Student: The target is large ribosomal subunit protein bL12 from Parabacteroides distasonis: MADLKAFAEQLVNLTVKEVSELATILKEEYGIEPAAAAVAVAGPAAGGAAAAAEEKTSFDVVLKAAGANKLAIVKLVKELTGLGLKEAKDMVDSAPSAIKEGIAKADAEAMKKQLEEAGAEVELK

The starting binder is an antibody Fv: VH: QVQLVQSGAEVKKPGASVKVSCKASGYEFTFYYNNWVRQAPRQGLEWMGMILISPGSPRYAQKFKDRVTMTRDTSTSTVYMELSSLRSEDTAVYYCARFVDSVDGEASAYWGQGTLVTVSS VL: DIVMTQTPLSLSVTPGQPASISCRSSESLEDEFFEDELYWYLHKPGQPPQLLIYLGSKLASGVPDRFSGSGSGTDFTLKISRVEAEDVGVYYCMQTLSQPVTFGGGTKVEIK

The predicted pose of the binder on its target:
């Protein structure tokens, strides 16, 4: 139900990955077309949400600090970026550093969650 | 389910350029990266470089860095490798790949079918 | 660059018999988690490379358990307990400890 309240927030205006994946299915089966009309939320409501959403559709995942569990963060960064282990370590050692740039909000949030669960300090820009 | 489908074989003359495409499907394209590996006739596998799809940052093997350009188009989920100033020794099969993906404790690799580039005068 | 050296260069094996391939790296591939950044691939002509073993000894998805990997640090071994006709091809070790990613020179396995 409210599995993660963040998911409900994503549906408001910031849904990205799962809605994008399902958008094709929903269009084919239910005929939902939110993209162009979603800008319309900005019309009458001056769209607090729509206006804010229109500002940002992609995010950078910035590693601010690796925390106490640096080795786990290096391994995770290696997995997320496909770099060699040494290159991933250099990226972590150079924090603050962008692990990913210009990715969809849902993906950025998932990645931030992974890194924070491993003990890192992460910012989405 | 995951697929990497490459463009078809090419025949080029020395000094030309070639641009090989690799279209990805079945996964979240921007979440990942792609490697490029080639194999010349009777030779082993040779890593050429990789591109991190977001932000589109390539890293090149030193041998190729002056002649290779790796790019991507997120709207078509396609990565590209362009090799310039071709020589006969660039005749090879070129692969795009995601090396190991160990999600959920299982590991898989995903490779394109390969693109033969023949450089002959 | 990390140099990967495979031996032998070729093997000719009677079907059903074991085979063993060695890979040696110029520096240790062991990471801080005591896992080796070493992988084994089988490459058959006309097909893309197929992952067999990851992190030195772990079996990749869908790979028969007659394949196994062992070793650590700088010395690694791929074993095939019973070679079958479908196992013919060139085997490569690969490291991802540091870029550039490098491969061994390959070991060709044939049936005699």
């Amino acid at each position: 139900m409210a599995d993660l309240k963040a998911f409900a927030e994503q549906l408001v205006n910031l849904t990205v990955k799962e809605v994008s994946e399902l958008a094709t299915i929903l269009k084919e089966e239910y005929g939902i077309e939110p993209a162009a009309a979603a800008v319309a939320v900005a019309g009458p409501a001056a769209g607090g949400a729509a206006a804010a959403a229109e500002e940002k559709t992609s995010f950078d995942v910035v590693l601010k600090a690796a925390g106490a569990n640096k080795l786990a963060i290096v391994k995770l960064v290696k997995e997320l970026t496909g770099l060699g282990l040494k290159e991933a370590k250099d990226m972590v050692d150079s924090a603050p550093s962008a692990i990913k740039e210009g990715i969809a909000k849902a993906d950025a949030e998932a990645m931030k969650k992974q890194l924070e669960e491993a003990g890192a300090e992460v910012e989405l820009k | 389910q995951v697929q990497l489908v490459q463009s078809g074989a090419e025949v080029k003359k020395p000094g030309a350029s070639v641009k090989v495409s690799c279209k990805a499907s079945g996964y979240e394209f921007t979440f990942y990266y792609n490697n490029w590996v080639r194999q010349a006739p009777r030779q082993g596998l040779e890593w050429m470089g990789m591109i991190l799809i977001s932000p589109g940052s390539p890293r090149y093997a030193q041998k190729f860095k002056d002649r290779v350009t790796m790019t991507r188009d997120t709207s078509t989920s396609t990565v590209y490798m362009e090799l310039s100033s071709l020589r006969s020794e660039d005749t090879a099969v070129y692969y795009c790949a995601r090396f190991v993906d160990s999600v959920d404790g299982e590991a898989s690799a995903y490779w394109g079918q390969g693109t033969l580039v023949t450089v002959s005068s | 660059d990390i140099v990967m050296t495979q031996t032998p260069l070729s093997l000719s094996v009677t079907p059903g018999q074991p085979a063993s391939i060695s890979c040696r790296s110029s520096e240790s591939l062991e990471d801080e988690f005591f896992e080796d950044e070493l992988y084994w691939y089988l490459h058959k002509p006309g097909q893309p490379p197929q992952l067999l073993i990851y992190l030195g000894s772990k079996l990749a998805s869908g790979v028969p358990d007659r394949f196994s990997g062992s070793g650590s640090g700088t010395d690694f071994t791929l074993k095939i307990s019973r070679v079958e006709a479908e196992d013919v091809g060139v085997y490569y070790c690969m490291q991802t400890l540091s870029q550039p990613v490098t491969f061994g020179g390959g070991t060709k396995v044939e049936i005699k």

What is the site like?

Tutor: It is mostly helical. Target residues Leu71 to Lys89 mix hydrophobic side chains, such as Val74, Leu83 and Leu85, with charged ones, including Lys75, Lys78, Glu79 and Glu87. A strand contributes Lys100 to Ile103, and another helix adds Asp107, Ala110, Met111 and Gln114.

Binder residues are marked HC or LC, for heavy or light chain, and numbered sequentially along each; unmarked residues are the target's. All structures and outcomes here are computed, with no experiment behind them.

Student: The starting design is the current lead, and it has no reliable pose from which to read contacts. True or false: HC p.Arg59Ile with LC p.Phe33Trp strengthens binding.

Tutor: False; predicted binding gets weaker. This variant, altered in CDR-H2 and CDR-L1, also lacks a reliable pose, and neither mutation can be blamed alone.

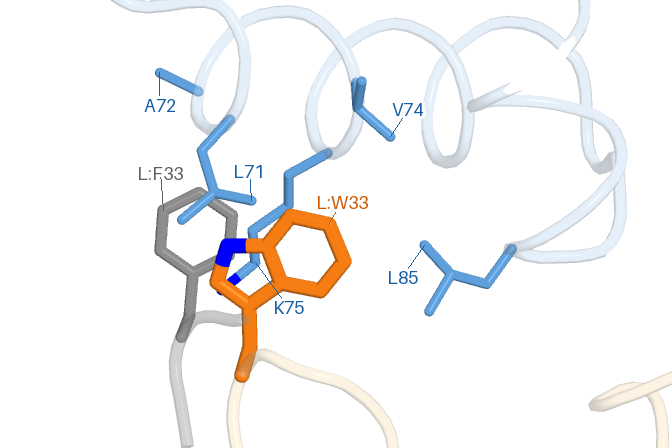
LC p.Phe33Trp is shown with the old side chain gray, the new one orange, and target residues including Leu71, Val74 and Lys75 blue. Only one of the repeated predictions is pictured each time, with dashes for its possible hydrogen bonds; the text counts only contacts that most of the models share.

Student: Would HC p.Arg59Phe alone make the binder better?

Tutor: Probably not; it looks worse in the prediction. An aromatic ring replaces a positive charge, but there are no trustworthy contacts to explain the decline.

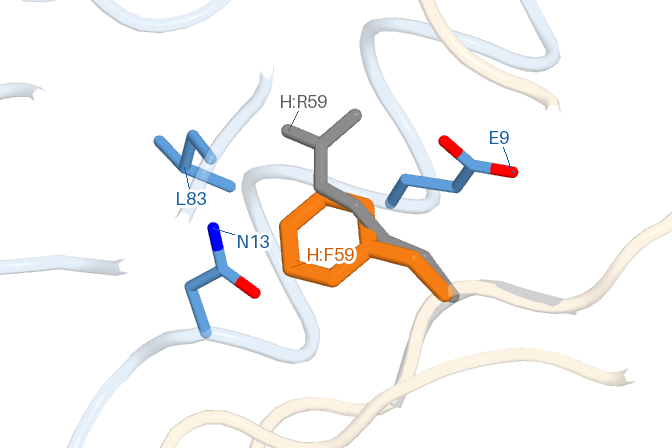
HC p.Arg59Phe appears with target Glu9, Asn13 and Leu83, the old binder overlaid on the new pose.

Student: Does LC p.Gln99Thr, in CDR-L3, retain, exceed or fall short of the current lead's binding?

Tutor: It is predicted to fall short. Threonine is shorter and branched, though the pose is too uncertain to say why that matters.

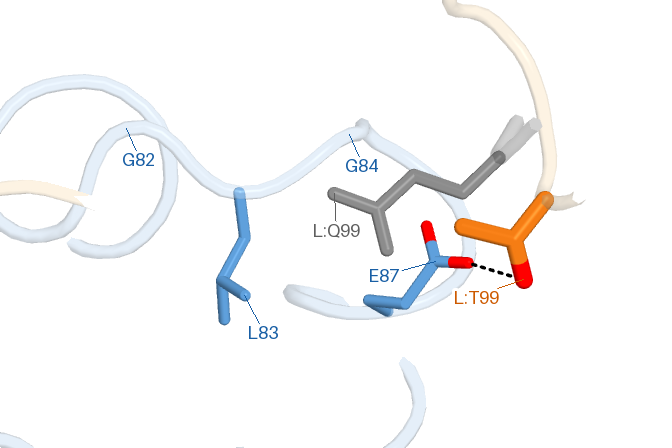
LC p.Gln99Thr is shown with target Leu83, Gly84 and Glu87.

Student: Hypothetically, would HC p.Tyr33Asn, in CDR-H1, make binding worse or better?

Tutor: Worse, as modelled. Losing the ring might cost packing or loop support, but without a settled pose that is a guess.

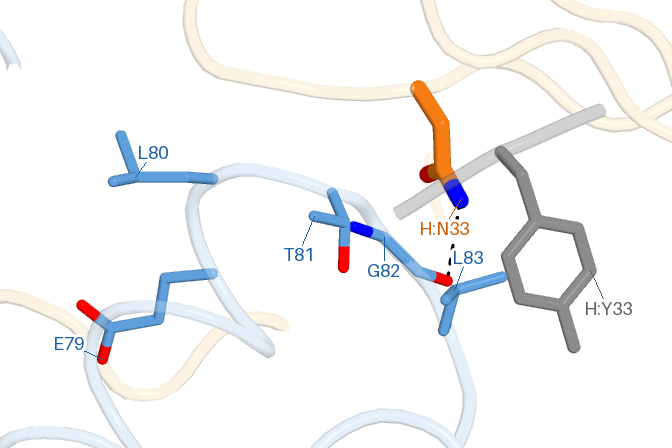
HC p.Tyr33Asn is shown with target Glu79 through Leu83.

Student: True or false: HC p.Phe31Lys, in the same loop, strengthens binding.

Tutor: False; predicted binding is essentially unchanged despite the added charge. The binder's placement stays uncertain.

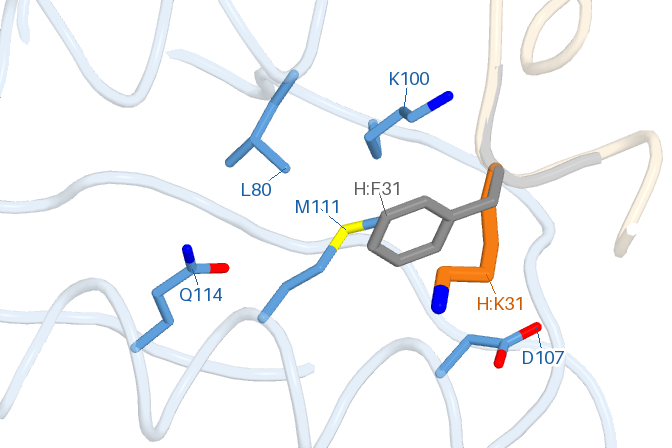
HC p.Phe31Lys appears with target Leu80, Asp107 and Met111.

Student: Would HC p.Ser54Pro with HC p.Arg59Val, both in CDR-H2, make the binder better?

Tutor: Probably not; the prediction looks unchanged, with the pose still unresolved. Replacing HC Arg59 therefore does not always bring a net loss.

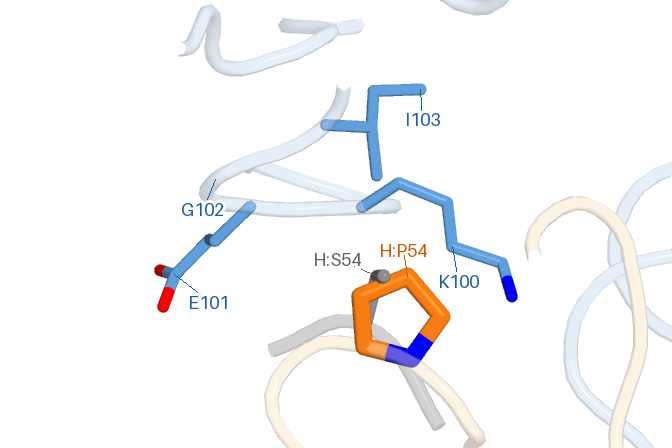
HC p.Ser54Pro is shown with target Lys100 through Ile103.

Student: Does HC p.Phe31Leu with LC p.Leu97Gln retain, exceed or fall short of the current lead's binding?

Tutor: It is predicted to retain it. A smaller hydrophobe in CDR-H1 and a polar residue in CDR-L3 yield no dependable contacts to interpret.

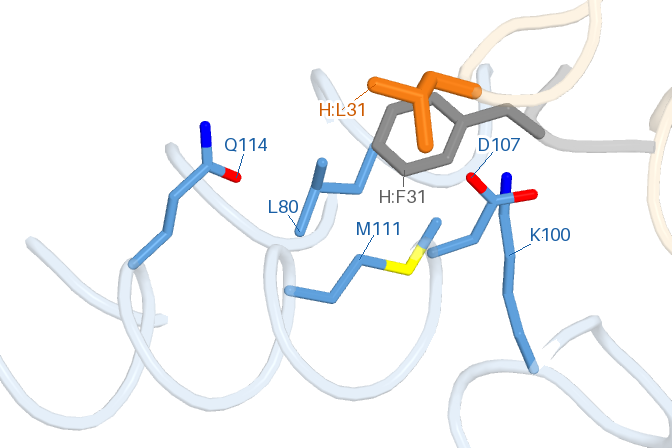
HC p.Phe31Leu appears with target Leu80, Asp107 and Met111.

Student: Hypothetically, would LC p.Ser98Arg with LC p.Gln99Tyr make binding worse or better?

Tutor: Neither, by the prediction. These larger CDR-L3 side chains leave the pose in doubt, and the starting design remains the current lead.

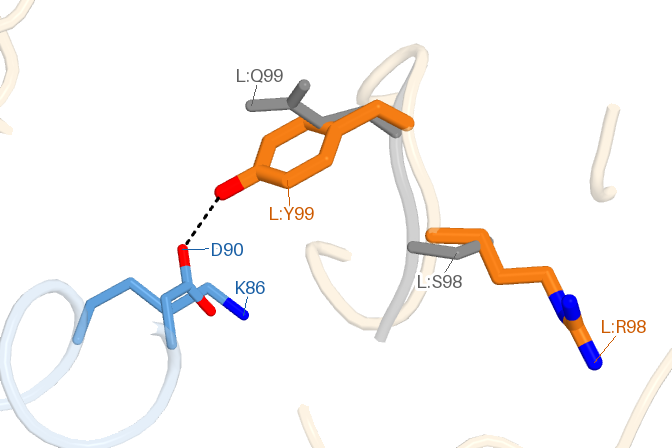
LC p.Ser98Arg and LC p.Gln99Tyr appear with target Lys86 and Asp90, the old binder overlaid on the new pose.

Student: True or false: LC p.Leu97Tyr, at a position with no assignable contacts so far, strengthens binding.

Tutor: True, predicted binding improves, and this becomes the current lead. A credible pose emerges, in which LC Tyr97 rests against Leu85 and its backbone hydrogen-bonds to the backbone of Leu85 and Lys86. Those bonds need no particular side chain, so the ring may help by seating the loop, which neither leucine nor the earlier glutamine evidently does.

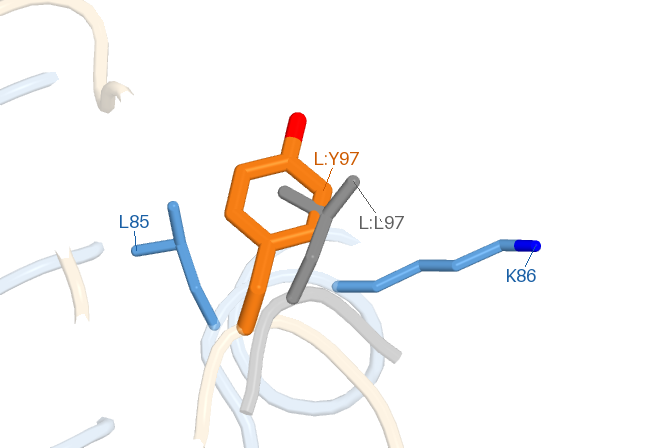
LC p.Leu97Tyr is shown with target Leu85 and Lys86.

Student: In that pose, LC Asp31 of CDR-L1 forms a salt bridge with Lys75 and touches Leu85. LC Gln99 lies against Glu87 and makes a backbone hydrogen bond to it. Would LC p.Asp31Ile with LC p.Gln99Leu make the binder better?

Tutor: Probably, yes; the predicted gain is large, and both mutations join the current lead. LC Ile31 nestles against Leu85, Lys86 and Lys89, while LC Leu99 meets Leu83 and keeps the backbone bond to Glu87.

The pose also shifts. HC Tyr32 reaches Glu79, HC Pro55 reaches Ile103, and HC Ser54 gains a backbone hydrogen bond to Lys100. HC Glu28 leaves the like-charged Asp107, and HC Phe31 loses contact with Leu80 and Asp107. Hydrophobic side chains plausibly suit the target's leucines and the carbon stems of its lysines, but neither mutation can take the credit alone.

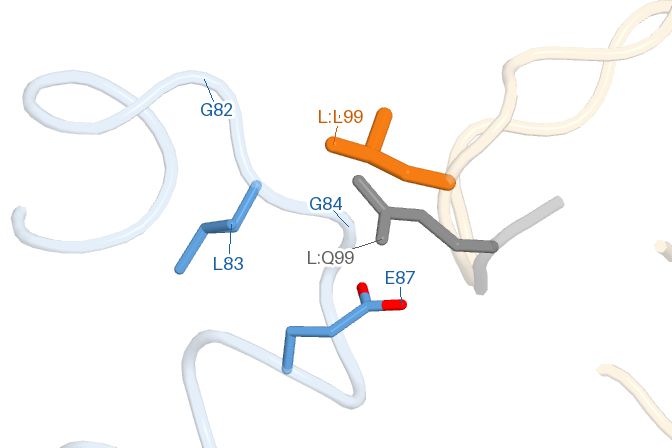
LC p.Gln99Leu is shown with target Leu83, Gly84 and Glu87.

Student: LC Glu37, in CDR-L1, forms salt bridges with Lys75 and Lys78 and lies against Lys78 and Leu85. Does LC p.Glu37Ser retain, exceed or fall short of the current lead's binding?

Tutor: It retains it in the prediction, and is not carried forward. Serine only grazes Lys78 and Leu85. Among other changes, LC Glu35 picks up a salt bridge with Lys75, which may offset the loss.

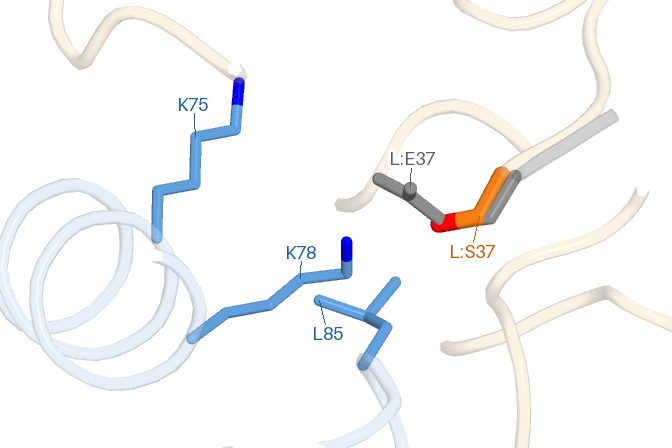
LC p.Glu37Ser appears with target Lys75, Lys78 and Leu85.

Student: HC Val100, in CDR-H3, just brushes Glu79. LC Thr96, in CDR-L3, hydrogen-bonds to Lys78 and pairs backbones with Leu85. Hypothetically, would HC p.Val100Asn with LC p.Thr96Asp make binding worse or better?

Tutor: Worse, as computed. HC Asn100 still hardly reaches Glu79, while LC Asp96 keeps the backbone pairing and forms a salt bridge with Lys78. Elsewhere, HC Phe31 loses Lys100 and Met111, and HC Ser54 loses Ile103. Stripping water from the new carboxylate may cost more than the bridge repays, though this pair cannot establish that.

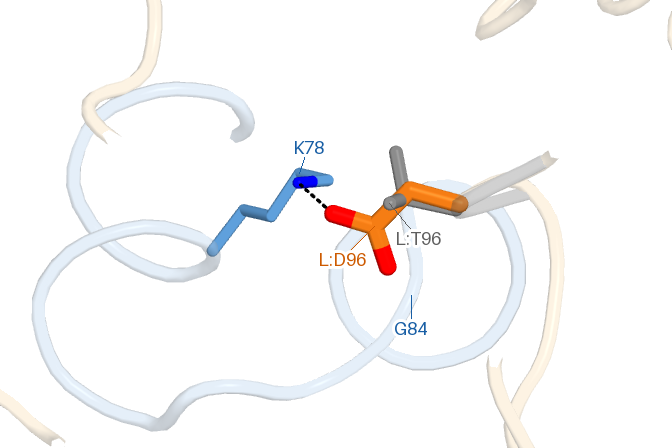
LC p.Thr96Asp is shown with target Lys78 and Gly84.

Student: HC Ser54 hydrogen-bonds to Asp107, touches Ile103 and has its backbone bond to Lys100. True or false: HC p.Ser54Ile strengthens binding.

Tutor: False; predicted binding gets weaker. Isoleucine keeps the backbone bond and presses against Ile103, Asp107 and Met111, but has no hydroxyl to offer Asp107. HC Thr30 loses its hydrogen bond to that aspartate too. The likely lesson is that extra packing does not make up for depriving a carboxylate of polar partners.

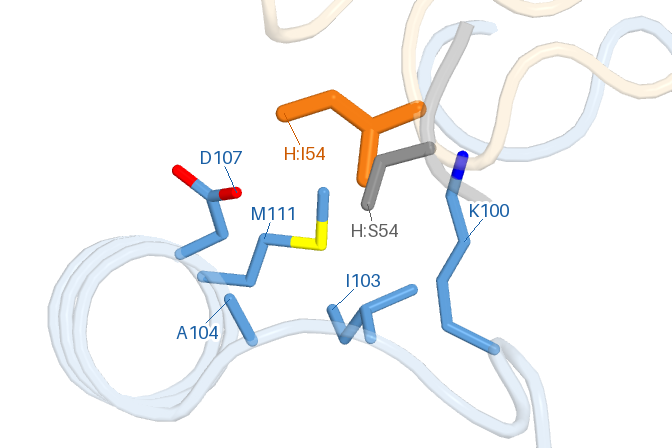
HC p.Ser54Ile appears with target Lys100, Ile103, Asp107 and Met111.

Student: HC Ser102, in CDR-H3, skims Lys75, while LC Phe34, in CDR-L1, sits against Leu71, Val74, Lys75 and Leu85. Would HC p.Ser102Leu with LC p.Phe34Met make the binder better?

Tutor: Probably not; the model looks worse. HC Leu102 finds no lasting contact, and LC Met34 touches the same residues as the ring it replaces. Contacts shift elsewhere, including loss of the HC Thr30 bond to Asp107. Flexible methionine may fill the patch less well, or the leucine may disturb its loop; the effects cannot be separated.

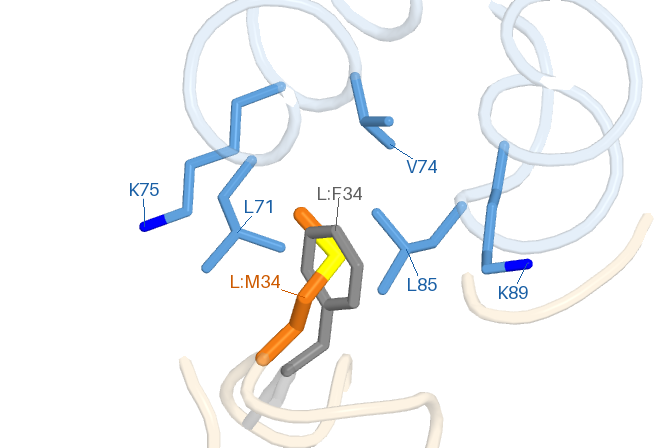
LC p.Phe34Met is shown with target Leu71, Val74, Lys75 and Leu85.

Student: In CDR-H3, HC Val103 leans on Lys75, and HC Val100 brushes Glu79. Does HC p.Val100Asn with HC p.Val103Lys retain, exceed or fall short of the current lead's binding?

Tutor: It is expected to retain it, so the current lead stands. HC Asn100 grazes Lys78 and Glu79. HC Lys103 and HC Ser102 gain backbone hydrogen bonds to Glu79, while HC Arg98 loses its salt bridge there. The gains and losses seem to cancel.

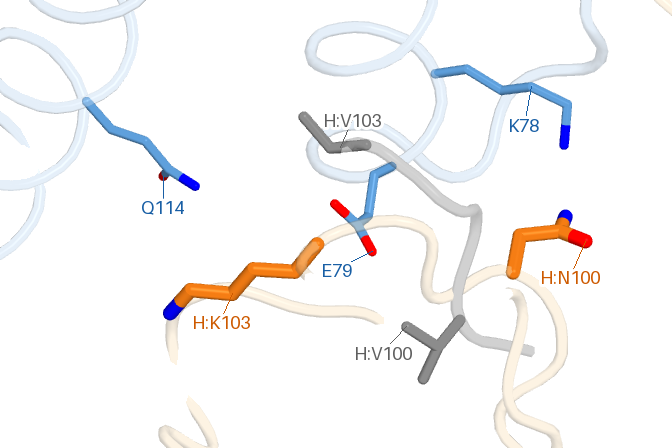
HC p.Val100Asn and HC p.Val103Lys appear with target Lys78, Glu79 and Gln114, the old binder overlaid on the new pose.

Student: HC Thr30, in CDR-H1, hydrogen-bonds to Asp107. HC Asp101, in CDR-H3, lies against Lys78 and Glu79, with a salt bridge to the lysine and a backbone hydrogen bond to the like-charged glutamate. Hypothetically, would HC p.Thr30Arg with HC p.Asp101Phe make binding worse or better?

Tutor: Better, as predicted, and both enter the current lead. HC Arg30 rests against Asp107 and forms a salt bridge with it. HC Phe101 keeps only the backbone bond to Glu79, and HC Val103 gains contact with Ala72. The new charge pair, relief of repulsion near Glu79, or both may outweigh the lost Lys78 bridge. The new ring shows no packing against the target.

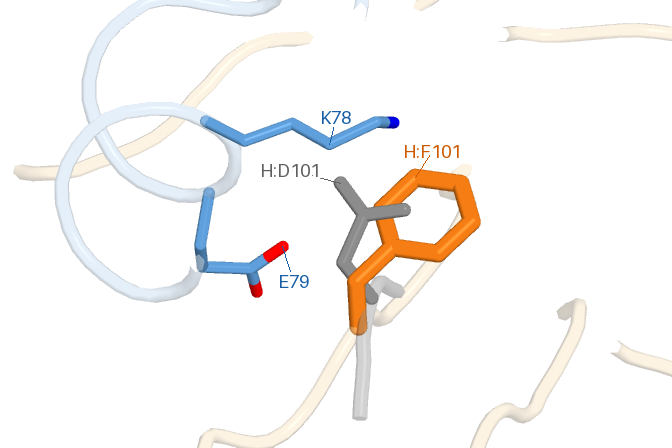
HC p.Asp101Phe is shown with target Lys78 and Glu79.

Student: HC Val100 still has only a glancing contact with Glu79. True or false: HC p.Val100Asn alone strengthens binding.

Tutor: False; predicted binding is essentially unchanged, so valine stays. Asparagine is just as peripheral, and HC Tyr33 gains contact with Glu79 as HC Phe101 loses its bond there. This tolerance suggests that LC p.Thr96Asp is the costly half of that earlier pair, although the background differs.

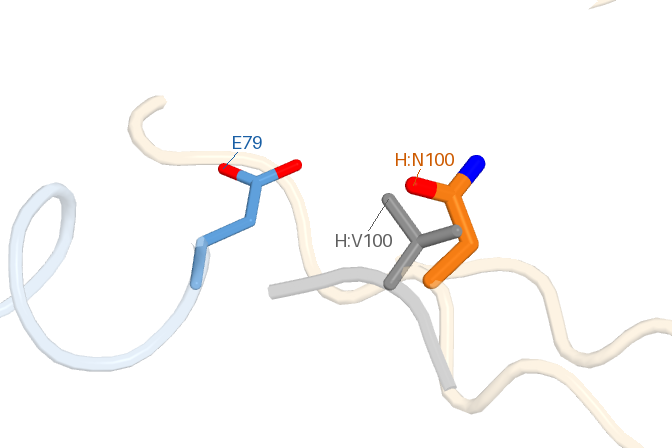
HC p.Val100Asn appears with target Glu79.

Student: In CDR-H2, HC Leu52 touches Thr81, and HC Ser54 still bonds to Lys100 and Asp107. Would HC p.Leu52Met with HC p.Ser54Phe make the binder better?

Tutor: Probably not; predicted binding is far worse, and the binder can no longer be placed reliably. A bulky nonpolar group beside Asp107 is a plausible cause, consistent with HC p.Ser54Ile, but the methionine may contribute. The tolerated proline at that position belongs to a variant with no settled pose to lose.

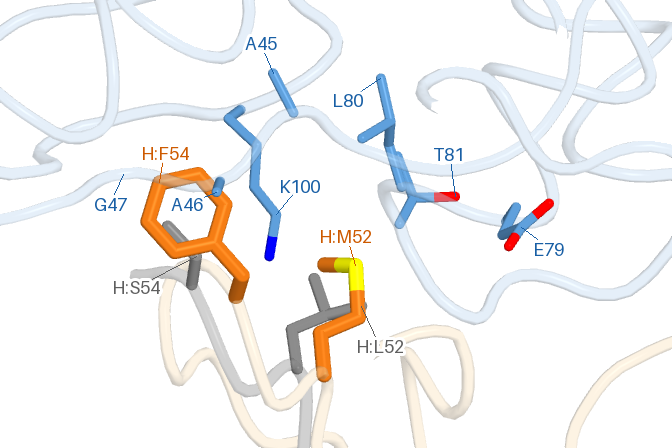
HC p.Leu52Met and HC p.Ser54Phe appear with target Glu79, Leu80, Thr81 and Lys100, the old binder overlaid on the new pose.

Student: Which design is best overall?

Tutor: The one carrying HC p.Thr30Arg, HC p.Asp101Phe, LC p.Asp31Ile, LC p.Leu97Tyr and LC p.Gln99Leu. Its interface is confidently modelled, and it is predicted to bind far better than the start: VH: QVQLVQSGAEVKKPGASVKVSCKASGYEFRFYYNNWVRQAPRQGLEWMGMILISPGSPRYAQKFKDRVTMTRDTSTSTVYMELSSLRSEDTAVYYCARFVFSVDGEASAYWGQGTLVTVSS VL: DIVMTQTPLSLSVTPGQPASISCRSSESLEIEFFEDELYWYLHKPGQPPQLLIYLGSKLASGVPDRFSGSGSGTDFTLKISRVEAEDVGVYYCMQTYSLPVTFGGGTKVEIK

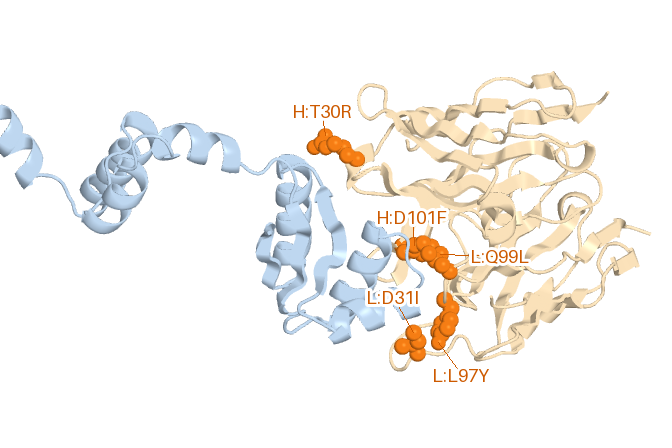
The whole final complex is shown with the target pale blue, the binder pale orange, and side chains that differ from the start as orange spheres.

Student: So what does this target want from a binder?

Tutor: The predictions favor backbone pairing surrounded by hydrophobic packing. LC Thr96 and LC Tyr97 pair with the target backbone around Leu85 and Lys86, with tyrosine the best residue tried at LC position 97. Aliphatic LC Ile31 and LC Leu99 cover Leu85 and Leu83, while aromatic LC Phe33 and LC Phe34 cover the patch around Leu71.

They also favor complementary partners for the target's charges: positive HC Arg30 and small, polar HC Ser54 at Asp107, HC Arg98 at Glu79, and acidic LC Glu35 and LC Glu37 at Lys75 and Lys78. Not every salt bridge appears necessary, since LC Glu37 can give way to serine.

They disfavor bulky hydrophobes at HC position 54 and, in the starting background, HC p.Tyr33Asn, HC p.Arg59Phe and LC p.Gln99Thr. More tentatively, because the evidence comes from paired mutations, they argue against an acid beside Glu79, aspartate at LC position 96, and giving up the ring of LC Phe34.